# Shaping an antibody against IscA

An arginine stands out on one strand of the target, just past a loop crowded with glutamates. The target is IscA, an iron-binding protein of Fe-S cluster assembly from Cytophagales, and the binder is an antibody Fv. Every complex here is a model, and every binding outcome is a prediction drawn from such models.

Target sequence: MKLRFEDHSLRLRLSEEEVQQFAQAGRVAVTVPLGPTAADHLTYALERAENEEFRITHGAGAITVKVPATLAHHWTSTDQNGLTATLMMAQDQPLKILIEKDLDCRH

Starting antibody: VH: EVKLQQSGAELVKPGASVKLSCTASGFDDTFLFIHWVKQRPGQGLEWIGRIFPQLGETKYDPKFQGKATITVDMYSNIAYLRLTSLTSEDTAVYYCGRLPNAGIRFLWGAGTTVTVSS VL: DIELTQSPSSVPVTLGESVSISCRSSTSLLDSDGDNLLYWFLQRPGQSPQLLIYYGSYRVSGVSDRFSGSGSGTDFTLRISRVEAGDFGVYYCLQSRKLPYTFGSGTKLEIK

Predicted complex (target, then binder):
């Protein structure tokens, strides 16, 4: 799964296999070591939420984007390429979230 | 300025159908959900359903299934509520609105009055 | 469906006084992140509803600090300090924890 920050936007890009994993398990995550100890890591994840709330959480070395289950099921079961959401953070600062399928030549 | 503009009042006969519109203007970002809410005269608020415009995916309160249909035209940024087989119980003000995700600005339209009268 | 019970159904208030309004849910509104998925709205006469509080306790930007939300799980309170003429109307709670979304029956704030 690819993670990109650019200005006030965050993009998660899933391979076809990762889309299927997300459809089945409700979660796909990557953990990247960032230093000499096990505590020095970043985990970034896409999860199905149990409610209708699009959100992002940050803590304990993890960034998690949560997608409403109804939208996640629709997105993973169709050929729709992506989902976008603009979330208003602290002090009305926008964060644009893009969740996309990898459109390369694999199929 | 960000606004939700709703179509004008409707006077209709029992058994007819009506299509209400909700136009978003002044938005510069993607909106998540558009909700529809009913309020009968002198009564409280009832959630009808919502649409996710990017996917056209809808959810309804079961008591409005078969009565209400929510659609969207993404190019014009207009959401619609269609009500069918109208009865006197459908006489109400119908609001479109957005429920916030964590800190998102919330907007309500001014409402559209539907009067079902013989 | 999640039932929201508001009390009282109406309350007369003198300008400058403080008042509390209750919303009780038939099931917990806490989500897995520890947020209470409850909103408070004010509907003034002849107007559309206005959001005051989201997630039980967070005040919307531009809403007076005379409004405060508290509570967790099933029991929620909206407090209005130093009631002003513009505060009268009907207050509704709304839950978004489970579909279908449901509103409370409303509490009418009347100025004496």
């Amino acid at each position: 799964m690819k993670l990109r920050f650019e200005d006030h936007s965050l993009r998660l890009r899933l391979s076809e296999e990762e889309v299927q994993q997300f459809a089945q398990a409700g979660r796909v995550a990557v953990t990247v070591p960032l230093g000499p100890t096990a505590a020095d890591h970043l985990t970034y994840a896409l999860e199905r939420a149990e409610n209708e709330e699009f959100r992002i959480t940050h803590g304990a070395g993890a960034i998690t984007v949560k997608v409403p289950a109804t939208l996640a099921h629709h997105w993973t079961s169709t050929d729709q390429n992506g989902l976008t959401a603009t979330l208003m953070m602290a002090q009305d600062q926008p964060l644009k979230i893009l969740i996309e399928k990898d459109l390369d030549c694999r199929h | 300025e960000v606004k939700l503009q709703q179509s004008g009042a409707e006077l209709v006969k029992p058994g007819a159908s009506v299509k209400l519109s909700c136009t978003a203007s002044g938005f510069d970002d993607t909106f998540l959900f558009i909700h529809w809410v009913k309020q009968r005269p002198g009564q409280g608020l009832e959630w009808i359903g919502r649409i996710f415009p990017q996917l056209g995916e809808t959810k309804y309160d079961p008591k409005f299934q078969g009565k209400a249909t929510i659609t969207v035209d993404m190019y014009s940024n207009i959401a619609y509520l269609r009500l069918t087989s109208l009865t006197s119980e459908d006489t109400a003000v119908y609001y479109c609105g957005r429920l916030p995700n964590a800190g998102i600005r919330f907007l309500w339209g001014a409402g559209t009055t539907v009067t079902v009268s013989s | 469906d999640i039932e929201l019970t508001q009390s009282p159904s109406s309350v007369p208030v003198t300008l400058g006084e403080s008042v509390s309004i209750s919303c009780r849910s038939s099931t917990s509104l806490l989500d897995s992140d520890g947020d209470n998925l409850l909103y408070w709205f004010l509907q003034r006469p002849g107007q559309s509803p206005q959001l005051l509080i989201y997630y039980g306790s967070y005040r919307v930007s531009g809403v007076s600090d005379r409004f405060s939300g508290s509570g967790s799980g099933t029991d929620f309170t909206l407090r209005i300090s130093r009631v002003e003429a513009g505060d009268f109307g009907v207050y509704y709670c709304l839950q978004s924890r489970k579909l279908p979304y449901t509103f409370g029956s409303g509490t009418k704030l009347e100025i004496k």

Numbering runs sequentially along each chain and follows no antibody scheme. Antibody residues are marked heavy or light, and all others belong to the target. Each step is compared with the current lead, at first the starting antibody.

## 1. Heavy T30N

Q: Heavy Thr30, in CDR-H1, only grazes the strand residues Thr84 and Thr86. What does T30N do?

A: Predicted binding is essentially unchanged, so the current lead stays. The asparagine finds no lasting partner, and the threonine probably contributes little.

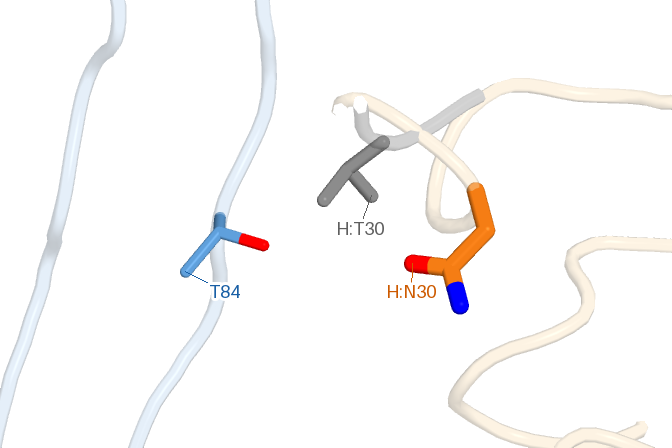
Heavy T30N beside Thr84, with the old side chain gray, the new one orange and the target's residues blue. In every panel, a dashed line is a polar contact in that particular model; the text follows the consensus of the predictions, so the two can differ.

## 2. Heavy T30S

Q: What if heavy Thr30, with its faint touch on Thr84 and Thr86, loses its methyl group through T30S?

A: Again predicted binding holds level, and the replacement is dropped. Serine also stays clear of the target, which suggests a tolerant position at the rim.

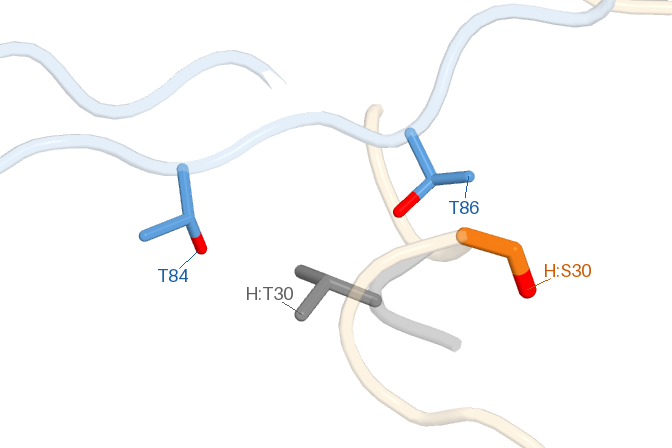
Heavy T30S with Thr84 and Thr86.

## 3. Light D35E

Q: Light Asp35, in CDR-L1, forms a salt bridge with Arg55. How does the longer acid of D35E fare?

A: Predicted binding is about the same, and aspartate stays. Glutamate only brushes Arg55, but its negative charge may still attract the arginine without a close pairing.

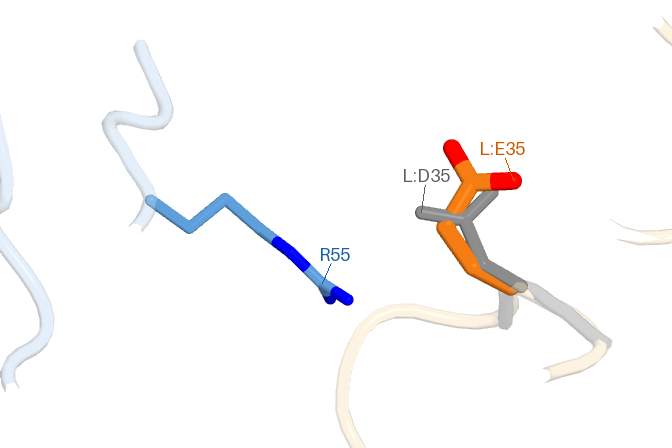
Light D35E with Arg55.

## 4. Heavy P100A and light L99F

Q: Heavy Pro100, in CDR-H3, skims Glu53, while light Leu99, in CDR-L3, rests against Glu52. What follows from heavy P100A with light L99F?

A: The pair leaves predicted binding unchanged and is not kept. Each new residue repeats the old one's contact. Heavy Phe33 gains Glu52 and heavy Ile104 loses Met88, shifts that may cancel.

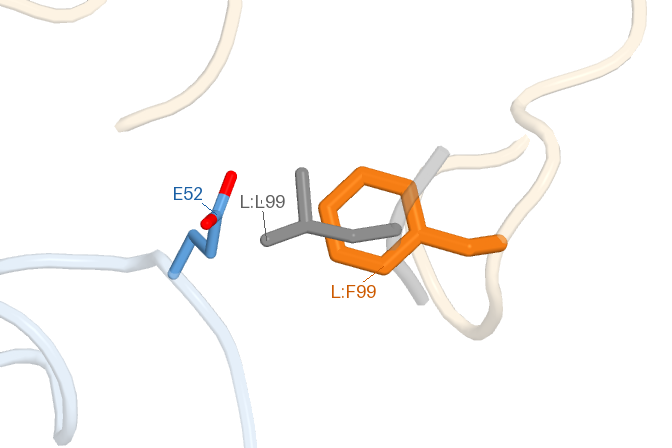
Light L99F with Glu52.

## 5. Light R97W

Q: Light Arg97, in CDR-L3, lies against Glu50 and forms a salt bridge with it. What happens with R97W?

A: Predicted binding hardly moves, and arginine stays. Tryptophan covers Glu50 and Asn51, so its broad ring may make up for the lost charge pair.

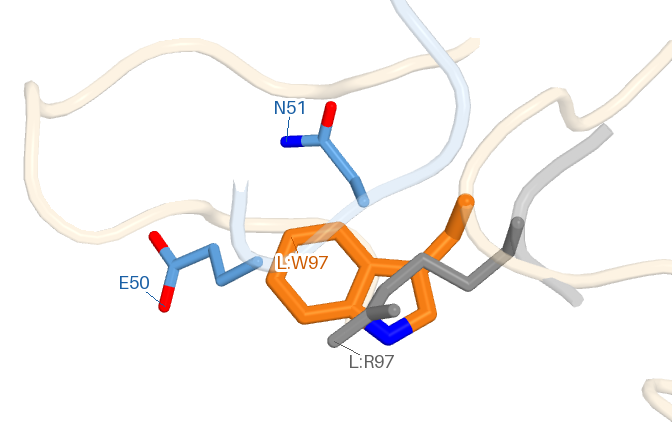
Light R97W with Glu50 and Asn51.

## 6. Light D31N

Q: Light Asp31 hydrogen-bonds to Asn51 and pairs with the charge of Arg55. What does the neutral amide of D31N bring?

A: Predicted binding is unchanged, as is the current lead. Asparagine only grazes Asn51, Glu53 and Arg55. Among other shifts, heavy Asp29 and heavy Asn101 gain hydrogen bonds to the target's backbone, perhaps offsetting the loss.

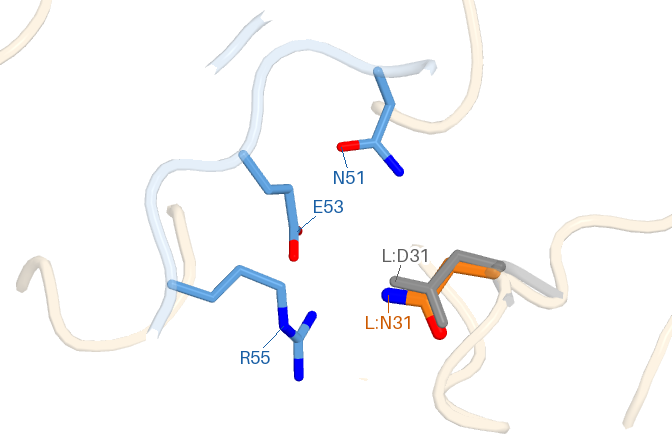
Light D31N with Asn51, Glu53 and Arg55.

## 7. Heavy D29L

Q: Heavy Asp29, in CDR-H1, has no stable contact with the target. What is the effect of D29L?

A: Predicted binding is improved, and this becomes the current lead. Leucine makes no lasting contact either, but heavy Phe31 now lies against Thr84 and Ala85 and forms a backbone-to-backbone hydrogen bond with Thr86. Heavy Leu32 leaves Phe54 and Ala85, and heavy Gln54 loses a hydrogen bond to Thr84. The benefit seems indirect, with the loop settling differently along the strand.

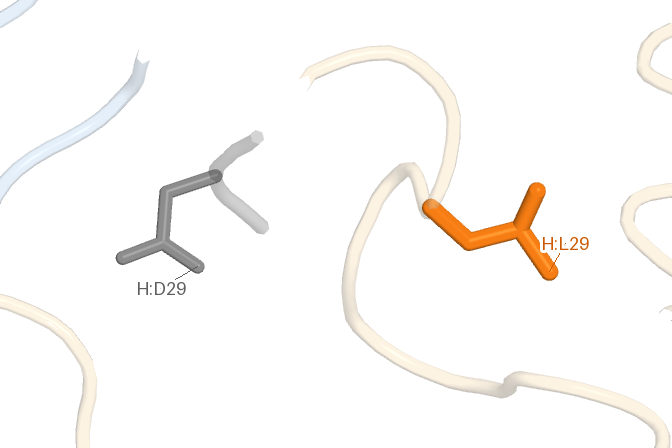
Heavy D29L with the old binder laid onto the new pose, and no target residue near enough to draw.

## 8. Light N36S

Q: Light Asn36 sits in CDR-L1 without a regular target partner. What comes of N36S?

A: No real difference appears in predicted binding, so asparagine stays. Serine is equally detached. Light Asp31 loses its hydrogen bond to Asn51 and light Asp35 its packing against Arg55, apparently at little cost.

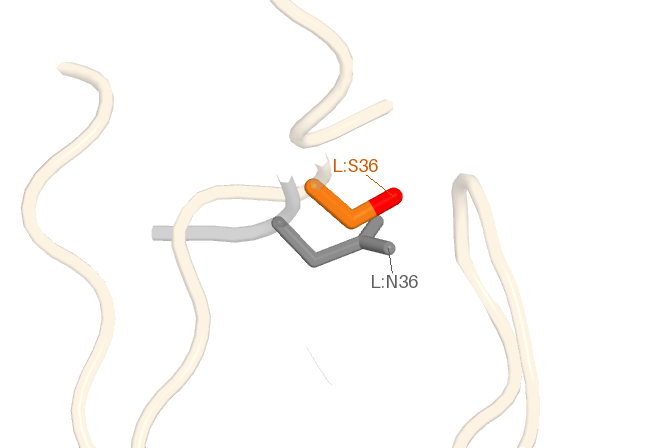
Light N36S, with no target residue near enough to draw.

## 9. Light L37F and light Y101R

Q: Light Leu37, in CDR-L1, leans on Asn51, and light Tyr101, in CDR-L3, just reaches Glu52. How do L37F and Y101R do together?

A: They improve predicted binding, and both enter the current lead. Phenylalanine spans Asn51 and Arg55. Arginine hydrogen-bonds to the backbone of Glu52 and forms a salt bridge with Glu53, a natural match for this acidic loop. These gains seem to outweigh losses that include the bridge from light Asp33 to Arg55, though neither replacement can be credited alone.

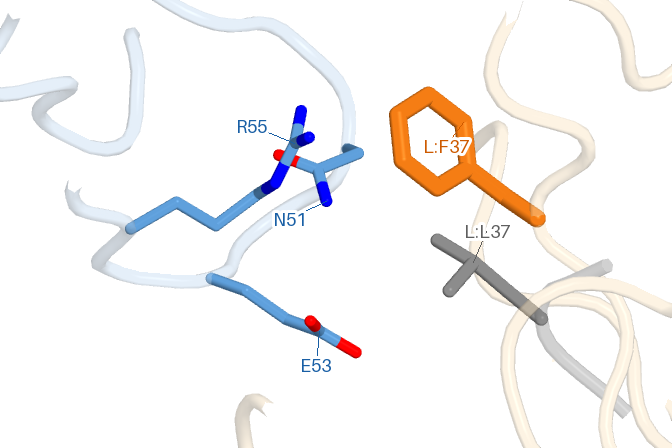
Light L37F with Asn51, Glu53 and Arg55.

## 10. Heavy N101R and light Y39L

Q: Heavy Asn101, in CDR-H3, rests on Leu87, and light Tyr39 hydrogen-bonds to Glu53. What results from heavy N101R with light Y39L?

A: Predicted binding is reduced, and both are discarded. Arginine touches Glu53, Arg55 and Leu87 and hydrogen-bonds to the backbone of Phe54, while leucine loses hold of the target. The missing tyrosine hydroxyl may be the cost, or the new positive charge beside Arg55.

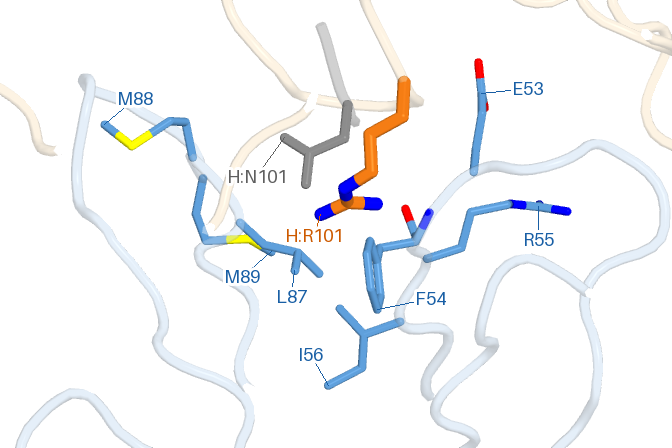
Heavy N101R among Glu53, Phe54, Arg55, Leu87 and Met88.

## 11. Heavy E57D

Q: Heavy Glu57, in CDR-H2, lies against Leu71 on the target's helix. What does shortening it through E57D do?

A: Predicted binding improves, and the current lead takes the aspartate. It keeps the Leu71 contact and adds a hydrogen bond to His74. The shorter side chain probably places its carboxylate better for the histidine ring.

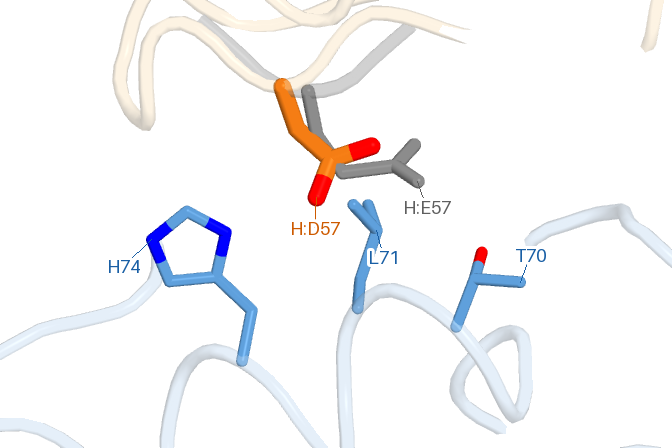
Heavy E57D with Thr70, Leu71 and His74.

## 12. Heavy F33Y

Q: Heavy Phe33, in CDR-H1, nestles against Phe54, Pro68 and Leu71. What happens when F33Y adds a hydroxyl?

A: Predicted binding is reduced, so phenylalanine stays. Tyrosine retains only Pro68, while heavy Asp57 loses its bond to His74 and heavy Lys59 leaves Thr70. This nonpolar patch likely accommodates the hydroxyl poorly, displacing the ring and its neighbours.

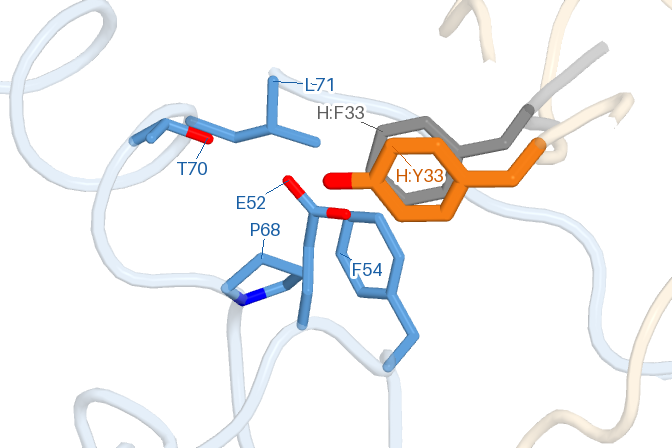
Heavy F33Y with Phe54, Pro68, Thr70 and Leu71.

## 13. Heavy F33L and heavy N101R

Q: Heavy Phe33 sits against Phe54, Pro68 and Leu71, and heavy Asn101 against Leu87. How does F33L combined with N101R fare?

A: The combination lowers predicted binding and is set aside. Leucine only skims Glu52, Phe54 and Leu71, and arginine simply keeps Leu87. Leucine may be too small for the patch, but N101R also features in the decline at step 10 and could share the blame.

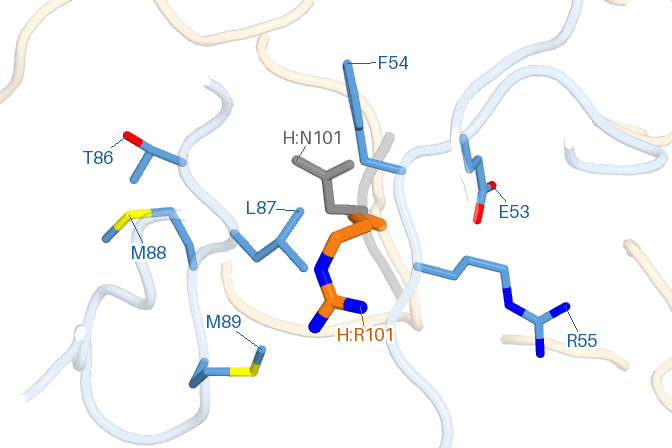
Heavy N101R among Glu53, Phe54, Arg55, Leu87 and Met88.

## 14. Heavy N101D and light F37L

Q: Heavy Asn101 touches Leu87, and light Phe37 now covers Glu50, Asn51 and Arg55. What do heavy N101D and light F37L produce?

A: Predicted binding is reduced, and the current lead stands. Aspartate makes only glancing contact with Glu53, Phe54 and Leu87, and leucine keeps just Asn51. Light Arg97 loses a backbone bond to Glu50, though light Asp33 regains Arg55. An acid near Glu53 or the missing ring could each be responsible.

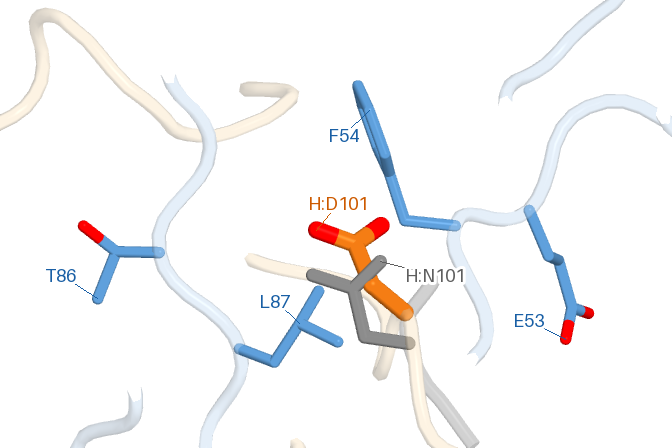
Heavy N101D with Glu53, Phe54, Thr86 and Leu87.

## 15. Heavy F31Q and heavy P100Y

Q: Heavy Phe31 lies on Thr84 and Ala85 and pairs its backbone with that of Thr86, while heavy Pro100 grazes Glu53. What follows from F31Q with P100Y?

A: Predicted binding is sharply reduced, and neither is kept. Glutamine still touches Thr84 and Ala85 and hydrogen-bonds to Thr86, but the backbone pairing is gone. Tyrosine reaches Met88, and heavy Phe52 leaves Ala85. The lost pairing or a bulky ring in CDR-H3 may matter, though the contacts do not fully explain so large a drop.

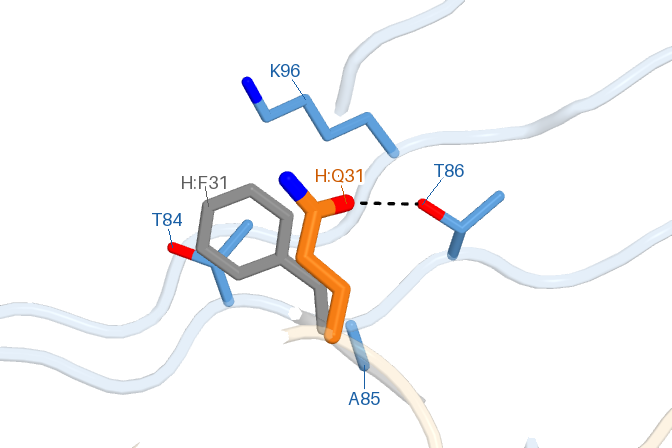
Heavy F31Q with Thr84, Ala85, Thr86 and Lys96.

## 16. Heavy I104A

Q: Heavy Ile104, in CDR-H3, presses against Leu87, Met88 and Met89. What does trimming it through I104A do?

A: Predicted binding is improved, and alanine joins the current lead. It only brushes Met88, and light Phe37 loses Arg55, but heavy Asn101 gains a hydrogen bond to the backbone of Met88 and heavy Ala102 meets Arg55. Removing bulk probably lets the loop settle closer, enough to offset light Asp31 now sitting near the like charge of Glu50.

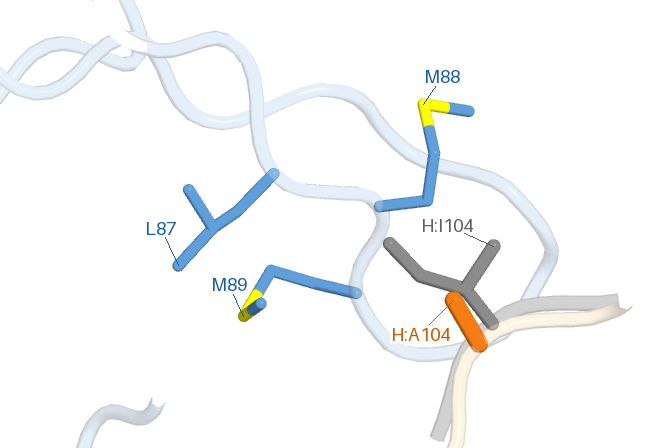
Heavy I104A with Leu87, Met88 and Met89.

## 17. Light D35Q

Q: Light Asp35 has its salt bridge with Arg55. What is the result of D35Q?

A: Predicted binding is reduced, so aspartate remains. Glutamine only grazes Arg55, and heavy Ala102 loses that residue too, despite gains such as a bridge from heavy Arg50 to Glu52. Glutamate is just as loosely engaged in step 3 without a penalty, so charge seems to be what counts, although the two steps start from different leads.

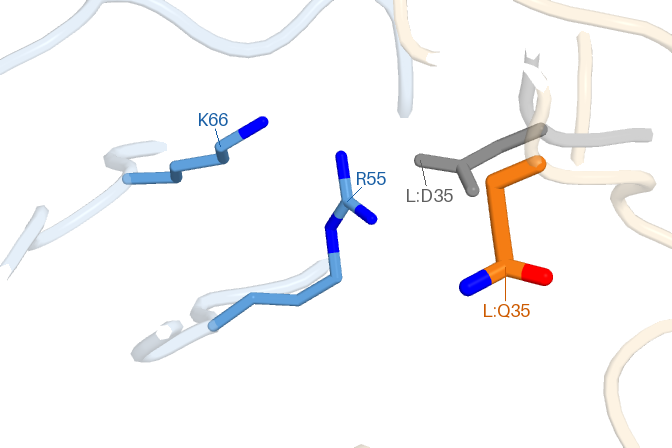
Light D35Q with Arg55 and Lys66.

## What the target wants

The best design comes from step 16 and carries heavy D29L, E57D and I104A with light L37F and Y101R. Its modelled interface is confident, and its predicted binding is greatly improved over the start.

Final antibody: VH: EVKLQQSGAELVKPGASVKLSCTASGFDLTFLFIHWVKQRPGQGLEWIGRIFPQLGDTKYDPKFQGKATITVDMYSNIAYLRLTSLTSEDTAVYYCGRLPNAGARFLWGAGTTVTVSS VL: DIELTQSPSSVPVTLGESVSISCRSSTSLLDSDGDNFLYWFLQRPGQSPQLLIYYGSYRVSGVSDRFSGSGSGTDFTLRISRVEAGDFGVYYCLQSRKLPRTFGSGTKLEIK

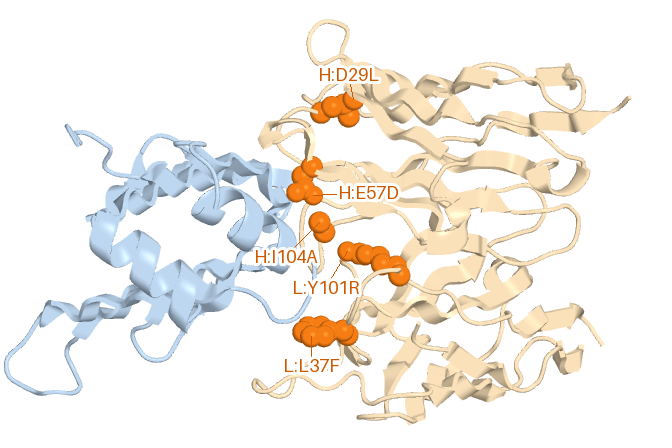
The whole final complex, with the target pale blue, the binder pale orange and side chains that differ from the start as orange spheres.

On the nonpolar patch of Phe54, Pro68 and Leu71, the predictions favor phenylalanine at heavy 33, with heavy Phe52 and Leu55 extending the cover to Leu83. At the helix, they favor a short acid at heavy 57 for His74.

Along the strand from Thr84 to Met88, they favor backbone hydrogen bonds from heavy Phe31 and Asn101. These appear with leucine at heavy 29 and a small side chain at heavy 104, respectively.

Around the acidic loop, they favor light Arg101 together with light Phe37, while light Tyr39, Tyr55 and Ser96 hydrogen-bond to Glu53. Facing Arg55, they favor a negative charge at light 35. Heavy 30 and light 31, 36 and 97 tolerate the replacements tried.

The predictions argue against tyrosine at heavy 33 and glutamine at light 35. A charge at heavy 101, leucine at heavy 33 or light 37 or 39, and heavy F31Q with P100Y also look best avoided, though each of these losses comes from paired replacements.